The target is odorant binding protein 29 from Cylas formicarius.

Target sequence: MRAFILFAFVYSVTCQMKFSPEDLQIIMKHNPECQKESNAQQSMIMGVIQGQFVEDPALKKHILCLGKKLNYIDEDGKFDADVIREKLAQSISDSGKIEDLIGKCLTEKETAEETAYQSIKCMFDNLK

Starting minibinder: DEELIKALLILAEQGSEEAIRIALEIAEEMHEEEENDEDSEDYYMYKFLVQYFQQALRRILSQ

Folding the sequences together gives this model.
């Protein structure tokens, strides 16, 4: 009983890549607009919430569109690390972990779409 | 409707099966009420919520 409770608590903590209610509202509000721009299928978009990242250009374009609405990345693929750090601090108490994620995952790729896609995928992969 | 949507997200954040089922039921009802207005922002927001809560429920039930 006690070991089960501790295991459930620890397991809950290690599965922490969640979007905040505030971010989800922005995502839902702009999802139709971003889908018109990206042509991404809804199943791929919902898969990202569960950590499933298909290699599809439409999904990458969609992620960039939503990332811009959330103010995490601009159209040139430049991150706002201060905004991202503040958001990570809402769910991660270890500031060293936050800086490790930023340094590892906020890296520029060949396009803004790839940059947005790989950054969020990297965070999901490192927070599993 | 933004206030209702925020309340549903907060309810589901509790993470219990019952909380997610309640949030899903309400989102489904609201989506159904908007189904004849596919141009409305609320229609697409509740459609997203239904999918989101269904995924959350499947995740819990598969554990």

All structures and binding outcomes here are computed rather than measured.

Q: What do I to K at position 5 and L to F at position 9 do in the binder's first helix?

A: The design ranks far lower than the start and is dropped. Binder I5 lay against target Q25, and L9 against target P21 and L24. No reliable bound arrangement emerges afterward, so contacts cannot show which substitution is responsible.

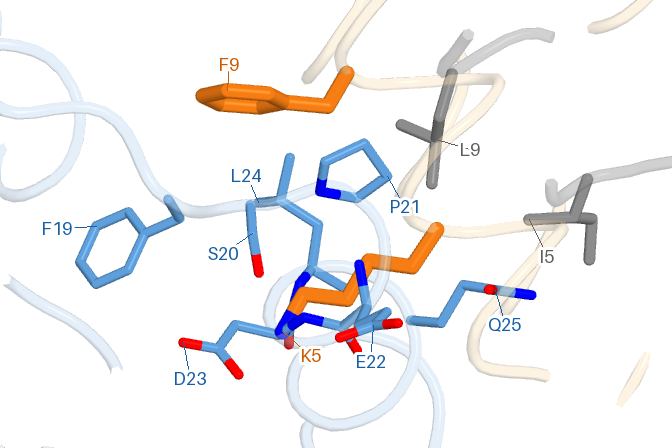
I to K at position 5 and L to F at position 9, overlaid on the earlier pose, with old side chains gray, new ones orange and target residues, including P21, L24 and Q25, blue. In every panel, a dashed line is a polar contact in that particular model; the discussion ignores those that don't recur across predictions.

Q: How about Q to E at position 51 and A to E at position 56, in the third helix?

A: The predicted gain is large, and both are carried forward. Binder E51 keeps a hydrogen bond to target Q42 but loses its packing there and on M46. Where alanine made no lasting contact, E56 forms a salt bridge with target K18 and a hydrogen bond to Q50. This plausibly helps, though neither substitution is tested alone.

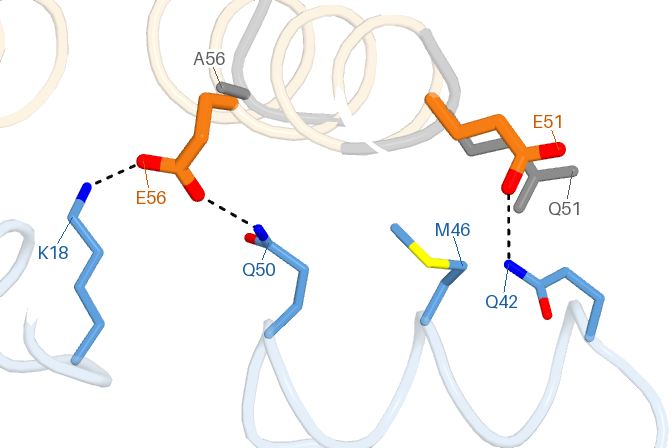
Q to E at position 51 and A to E at position 56, with target K18, Q42, M46 and Q50.

Q: What follows from K to L at position 6 and Q to G at position 55?

A: This ranks below the best design so far. Binder L6 gains packing on target P21 and Q25, but G55 gives up glutamine's hydrogen bond to the target M46 backbone and most of its packing. Glycine may also destabilize the helix.

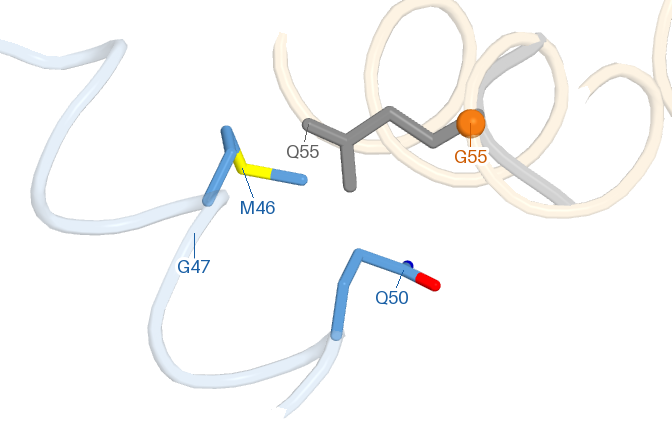
Q to G at position 55, with target M46, G47 and Q50.

Q: How do E to D at position 13 and F to L at position 48 fare?

A: They are computed to be strongly unfavorable. Binder D13 still touches target P21. F48, in the binder's third helix, spanned target I27, M28, N31, M46 and I49, whereas leucine misses both isoleucines and may underfill this largely hydrophobic patch. Binder Q55 and E56 also lose their hydrogen bonds.

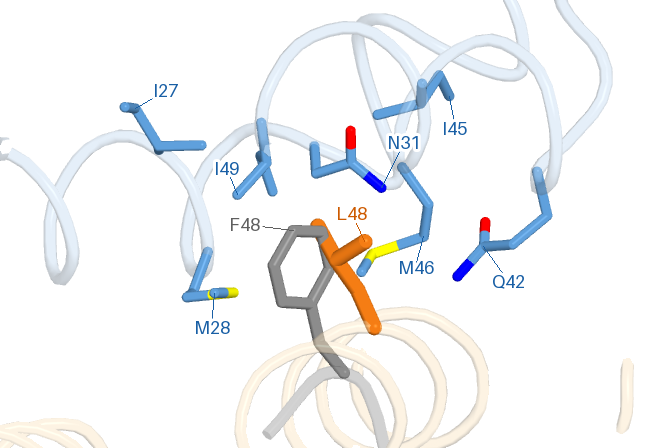
F to L at position 48, with target I27, M28, N31, M46 and I49.

Q: What if F to L at position 48 comes with Q to L at position 55?

A: The design ranks worse. Binder L48 again falls short of target I27 and I49. L55 reaches target I49, but its nonpolar side chain cannot hydrogen bond to the M46 backbone as glutamine did. Either loss could matter.

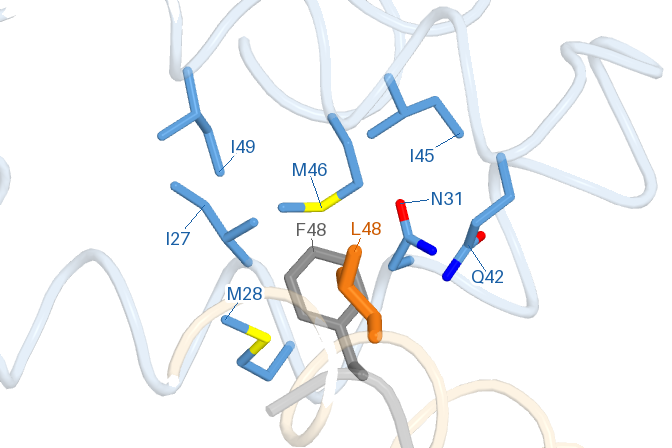
F to L at position 48, beside target I27, M28, M46 and I49.

Q: What comes of E to D at position 13 and E to M at position 41?

A: The result is a predicted loss. Binder D13 stays against target P21 and adds a salt bridge to K18, while position 41 only grazes target K29 with either side chain. The contacts do not explain the decline.

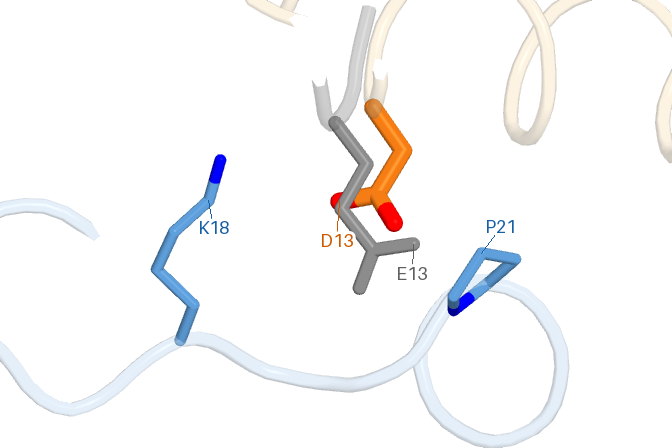
E to D at position 13, with target K18 and P21.

Q: And E to F at position 13 with M to F at position 45?

A: This design ranks far worse. Binder E13 rested on target P21 and M45 on target M28, but the variant cannot be placed with confidence. A rigid ring may fit poorly at either site.

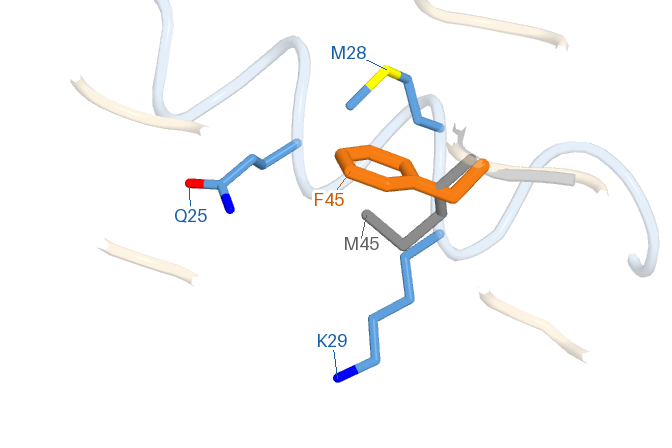
M to F at position 45, overlaid on the earlier pose, with target Q25, M28 and K29.

Q: What happens with Q to N at position 14 and E to Q at position 56?

A: The pair is computed to be unfavorable. Binder N14 gains a hydrogen bond to target K18, but neutral Q56 loses the salt bridge to that lysine and the hydrogen bond to target Q50. Because glutamine and glutamate are similar in size, this suggests that the charge matters.

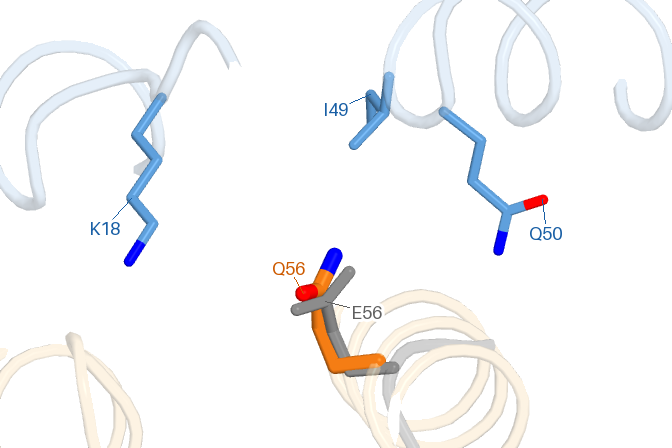
E to Q at position 56, with target K18, I49 and Q50.

Q: Where do E to Q at position 51 and Y to E at position 52 leave the design?

A: It ranks far lower, with no dependable model of the complex. Binder E51 had hydrogen bonded to target Q42, as glutamine did at the start. Suspicion therefore falls more on position 52, where a charge replaces a ring lying against the target's hydrophobic L24 and I49.

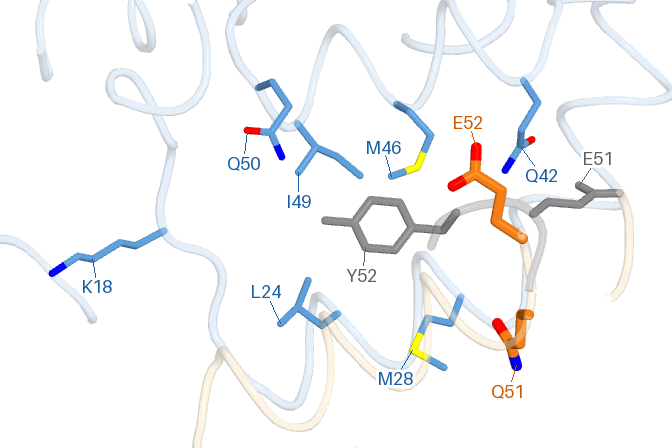
E to Q at position 51 and Y to E at position 52, with target L24, Q42 and I49.

Q: What is the effect of E to D at position 2 and L to F at position 9?

A: The design ranks higher and becomes the best design so far. Binder D2 retains the backbone hydrogen bond to target Q25. F9 keeps leucine's contacts with target P21, L24 and Q25 and extends to M28, while binder K6 now lies against target E22. Fuller packing may explain the gain, although D2 could contribute. The earlier loss involving F9 now seems to reflect K5 or that particular pairing.

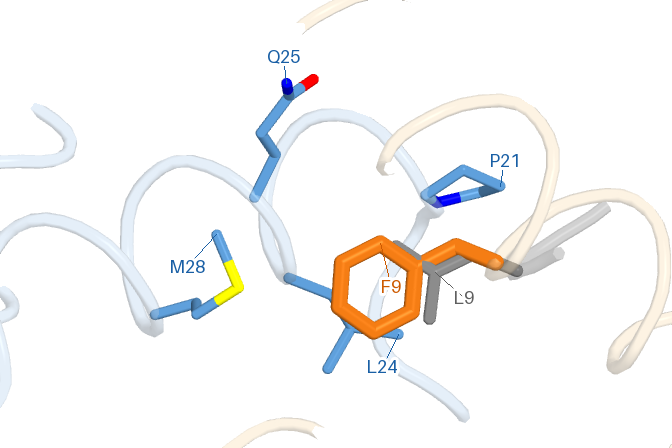
L to F at position 9, with target P21, L24, Q25 and M28.

Q: How does the binder respond to K to L at position 6 and M to E at position 45?

A: It ranks worse than the best design so far. Binder L6 gains contact with target P21 but forfeits lysine's salt bridge to E22. Binder E45 preserves methionine's packing on target M28 and K29 and forms a salt bridge to K29. The exchange apparently does not pay here.

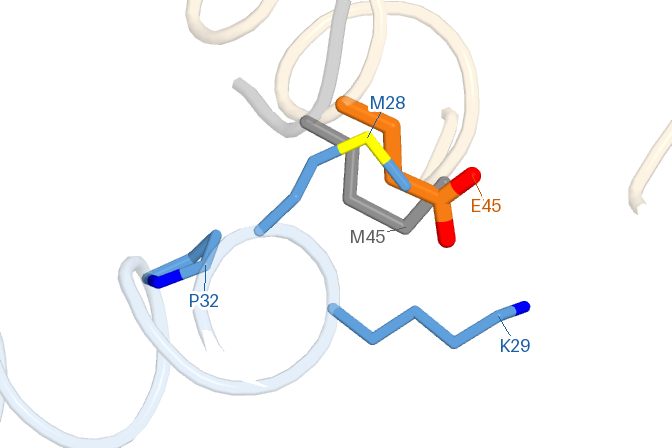
M to E at position 45, with target M28, K29 and P32.

Q: What if I to E at position 22 joins K to L at position 6 and M to E at position 45?

A: This too is a predicted loss. The salt bridge to target E22 is again traded for one to target K29. The binder's own position 22, in the second helix, has no persistent target contact before or after.

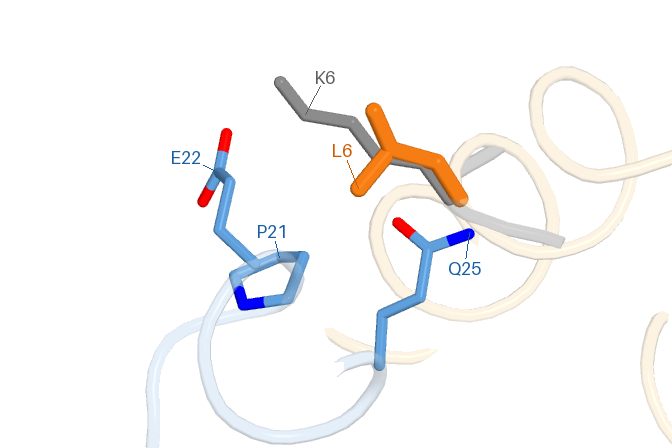
K to L at position 6, with target P21, E22 and Q25.

Q: What about E to D at position 41 and Y to L at position 52?

A: The predicted loss is large, and the binder's placement becomes uncertain. Binder E41 only brushed target P32, whereas Y52 covered target L24, M46 and I49. Leucine is hydrophobic too, so tyrosine's size or shape may be what counts, though D41 is not ruled out.

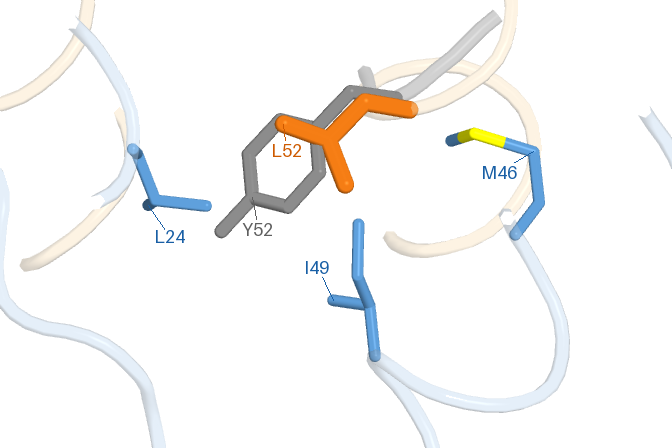
Y to L at position 52, overlaid on the earlier pose, with target L24, M46 and I49.

Q: How do D to P at position 2 and Y to F at position 44 compare?

A: They rank far worse, yielding no convincing complex. Binder D2 made a backbone hydrogen bond to target Q25, and Y44 sat against target P32. Proline constrains the backbone and lacks an amide hydrogen, while phenylalanine lacks tyrosine's hydroxyl. Either difference might be responsible.

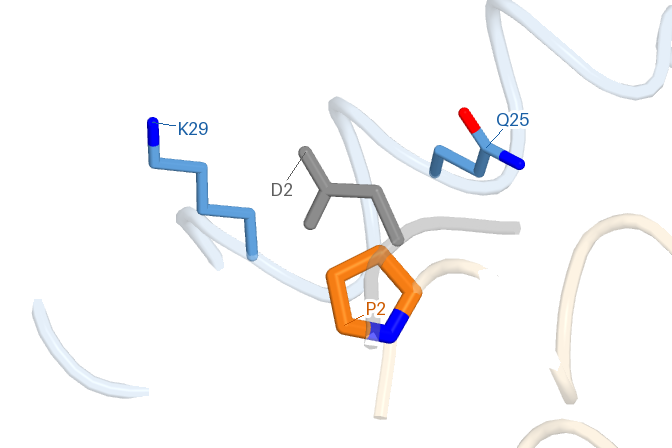
D to P at position 2, with target Q25 and K29.

Q: What results from E to I at position 41 and F to L at position 48?

A: The combination is computed to be very unfavorable, and its bound position is unresolved. Binder E41 was marginal, while F48 contacted target I27, M28, N31 and M46. Leucine at 48 has now ranked lower with three different partners, suggesting that this patch prefers the larger ring.

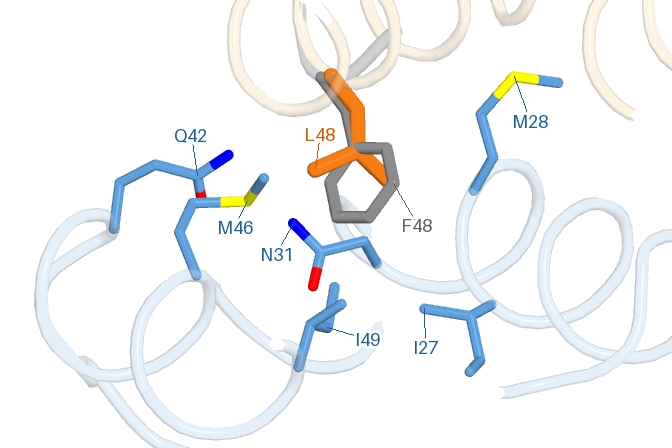
F to L at position 48, overlaid on the earlier pose, with target I27, M28, N31 and M46.

Q: And E to D at position 13 with E to N at position 56?

A: The design ranks lower. Binder D13 exchanges packing on target P21 for a salt bridge to K18. The shorter, neutral N56 loses glutamate's bonds to target K18 and Q50, and binder Q55 loses its hydrogen bond. Reaching the lysine from position 13 does not seem to compensate.

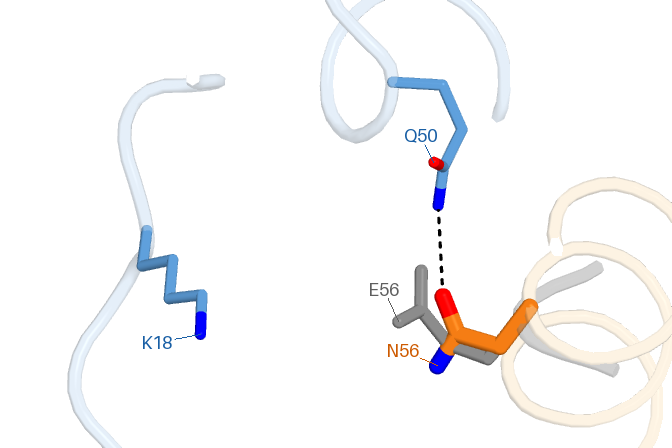
E to N at position 56, with target K18 and Q50.

Q: What happens with K to L at position 6, I to K at position 10 and M to E at position 45?

A: The design ranks better, and all three are kept. As before, binder L6 lies against target P21 and E22 without lysine's salt bridge, and E45 pairs with target K29. Those two substitutions alone ranked worse, so K10 makes the difference in this background. It touches target P21 just as isoleucine did, leaving the gain unexplained by contacts. One possibility is that it restores positive charge lost from the first helix.

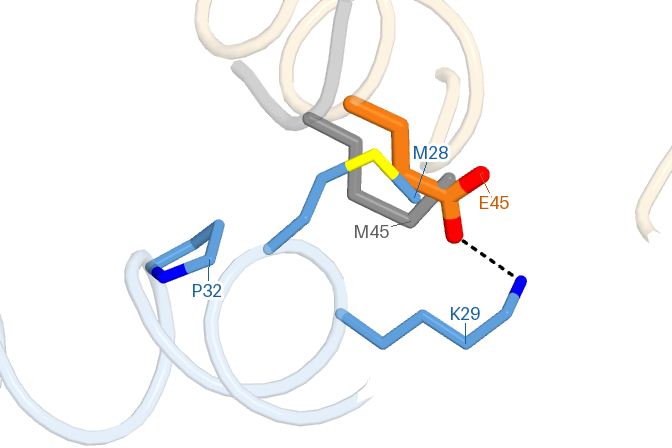
M to E at position 45, beside target M28, K29 and P32.

Q: What do L to S at position 6, E to L at position 13 and R to Q at position 59 do?

A: Together they bring a predicted loss. Binder Q59 keeps contact with target Q50 and removes a positive charge near target K18, on which binder L13 now packs. However, the small S6 gives up leucine's packing, F9 loses target M28, and Q55 loses its hydrogen bond. These losses may outweigh any relief of repulsion.

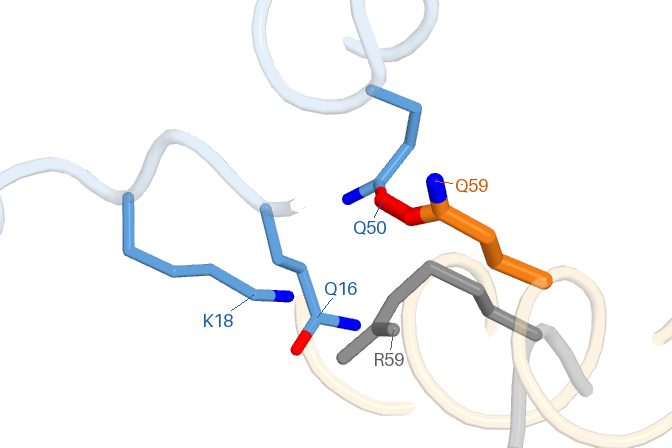
R to Q at position 59, with target Q16, K18 and Q50.

The overall best design carries D2, L6, F9, K10, E45, E51 and E56. It ranks far higher than the start and has a confidently predicted interface.

Final sequence: DDELILALFKLAEQGSEEAIRIALEIAEEMHEEEENDEDSEDYYEYKFLVEYFQQELRRILSQ

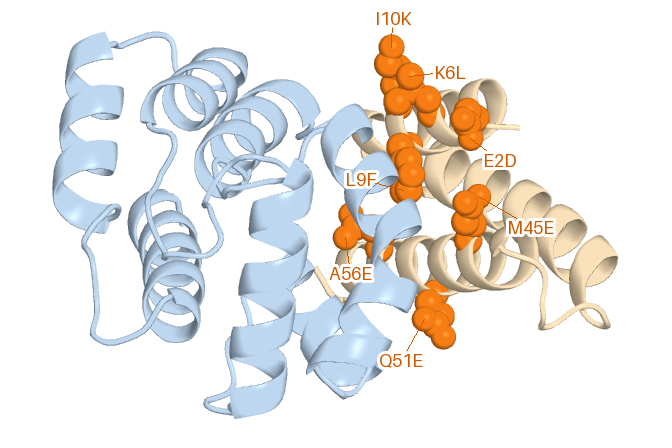
The final complex, with the target pale blue, the binder pale orange and side chains that differ from the start as orange spheres.

The predictions favor a binder that presents aromatic side chains from its first and third helices: F9 against target P21, L24, Q25 and M28, F48 against target I27, M28, N31 and M46, and Y52 against target L24 and I49. Around these, they favor polar partners: glutamate at 56 for target K18 and Q50, glutamine at 55 for the target M46 backbone, and a hydrogen-bonding side chain at 51 for target Q42. Binder L6 near target P21 and E45 near target K29 are favored together only when binder K10 accompanies them.

Since substitutions were tried in groups, individual blame is tentative. Still, the predictions argue against shrinking the rings at binder positions 48 and 52 or neutralizing 56, and for caution with lysine at 5, proline at 2 with phenylalanine at 44, and phenylalanines at 13 and 45. An added salt bridge, as from aspartate at 13, does not guarantee a predicted gain.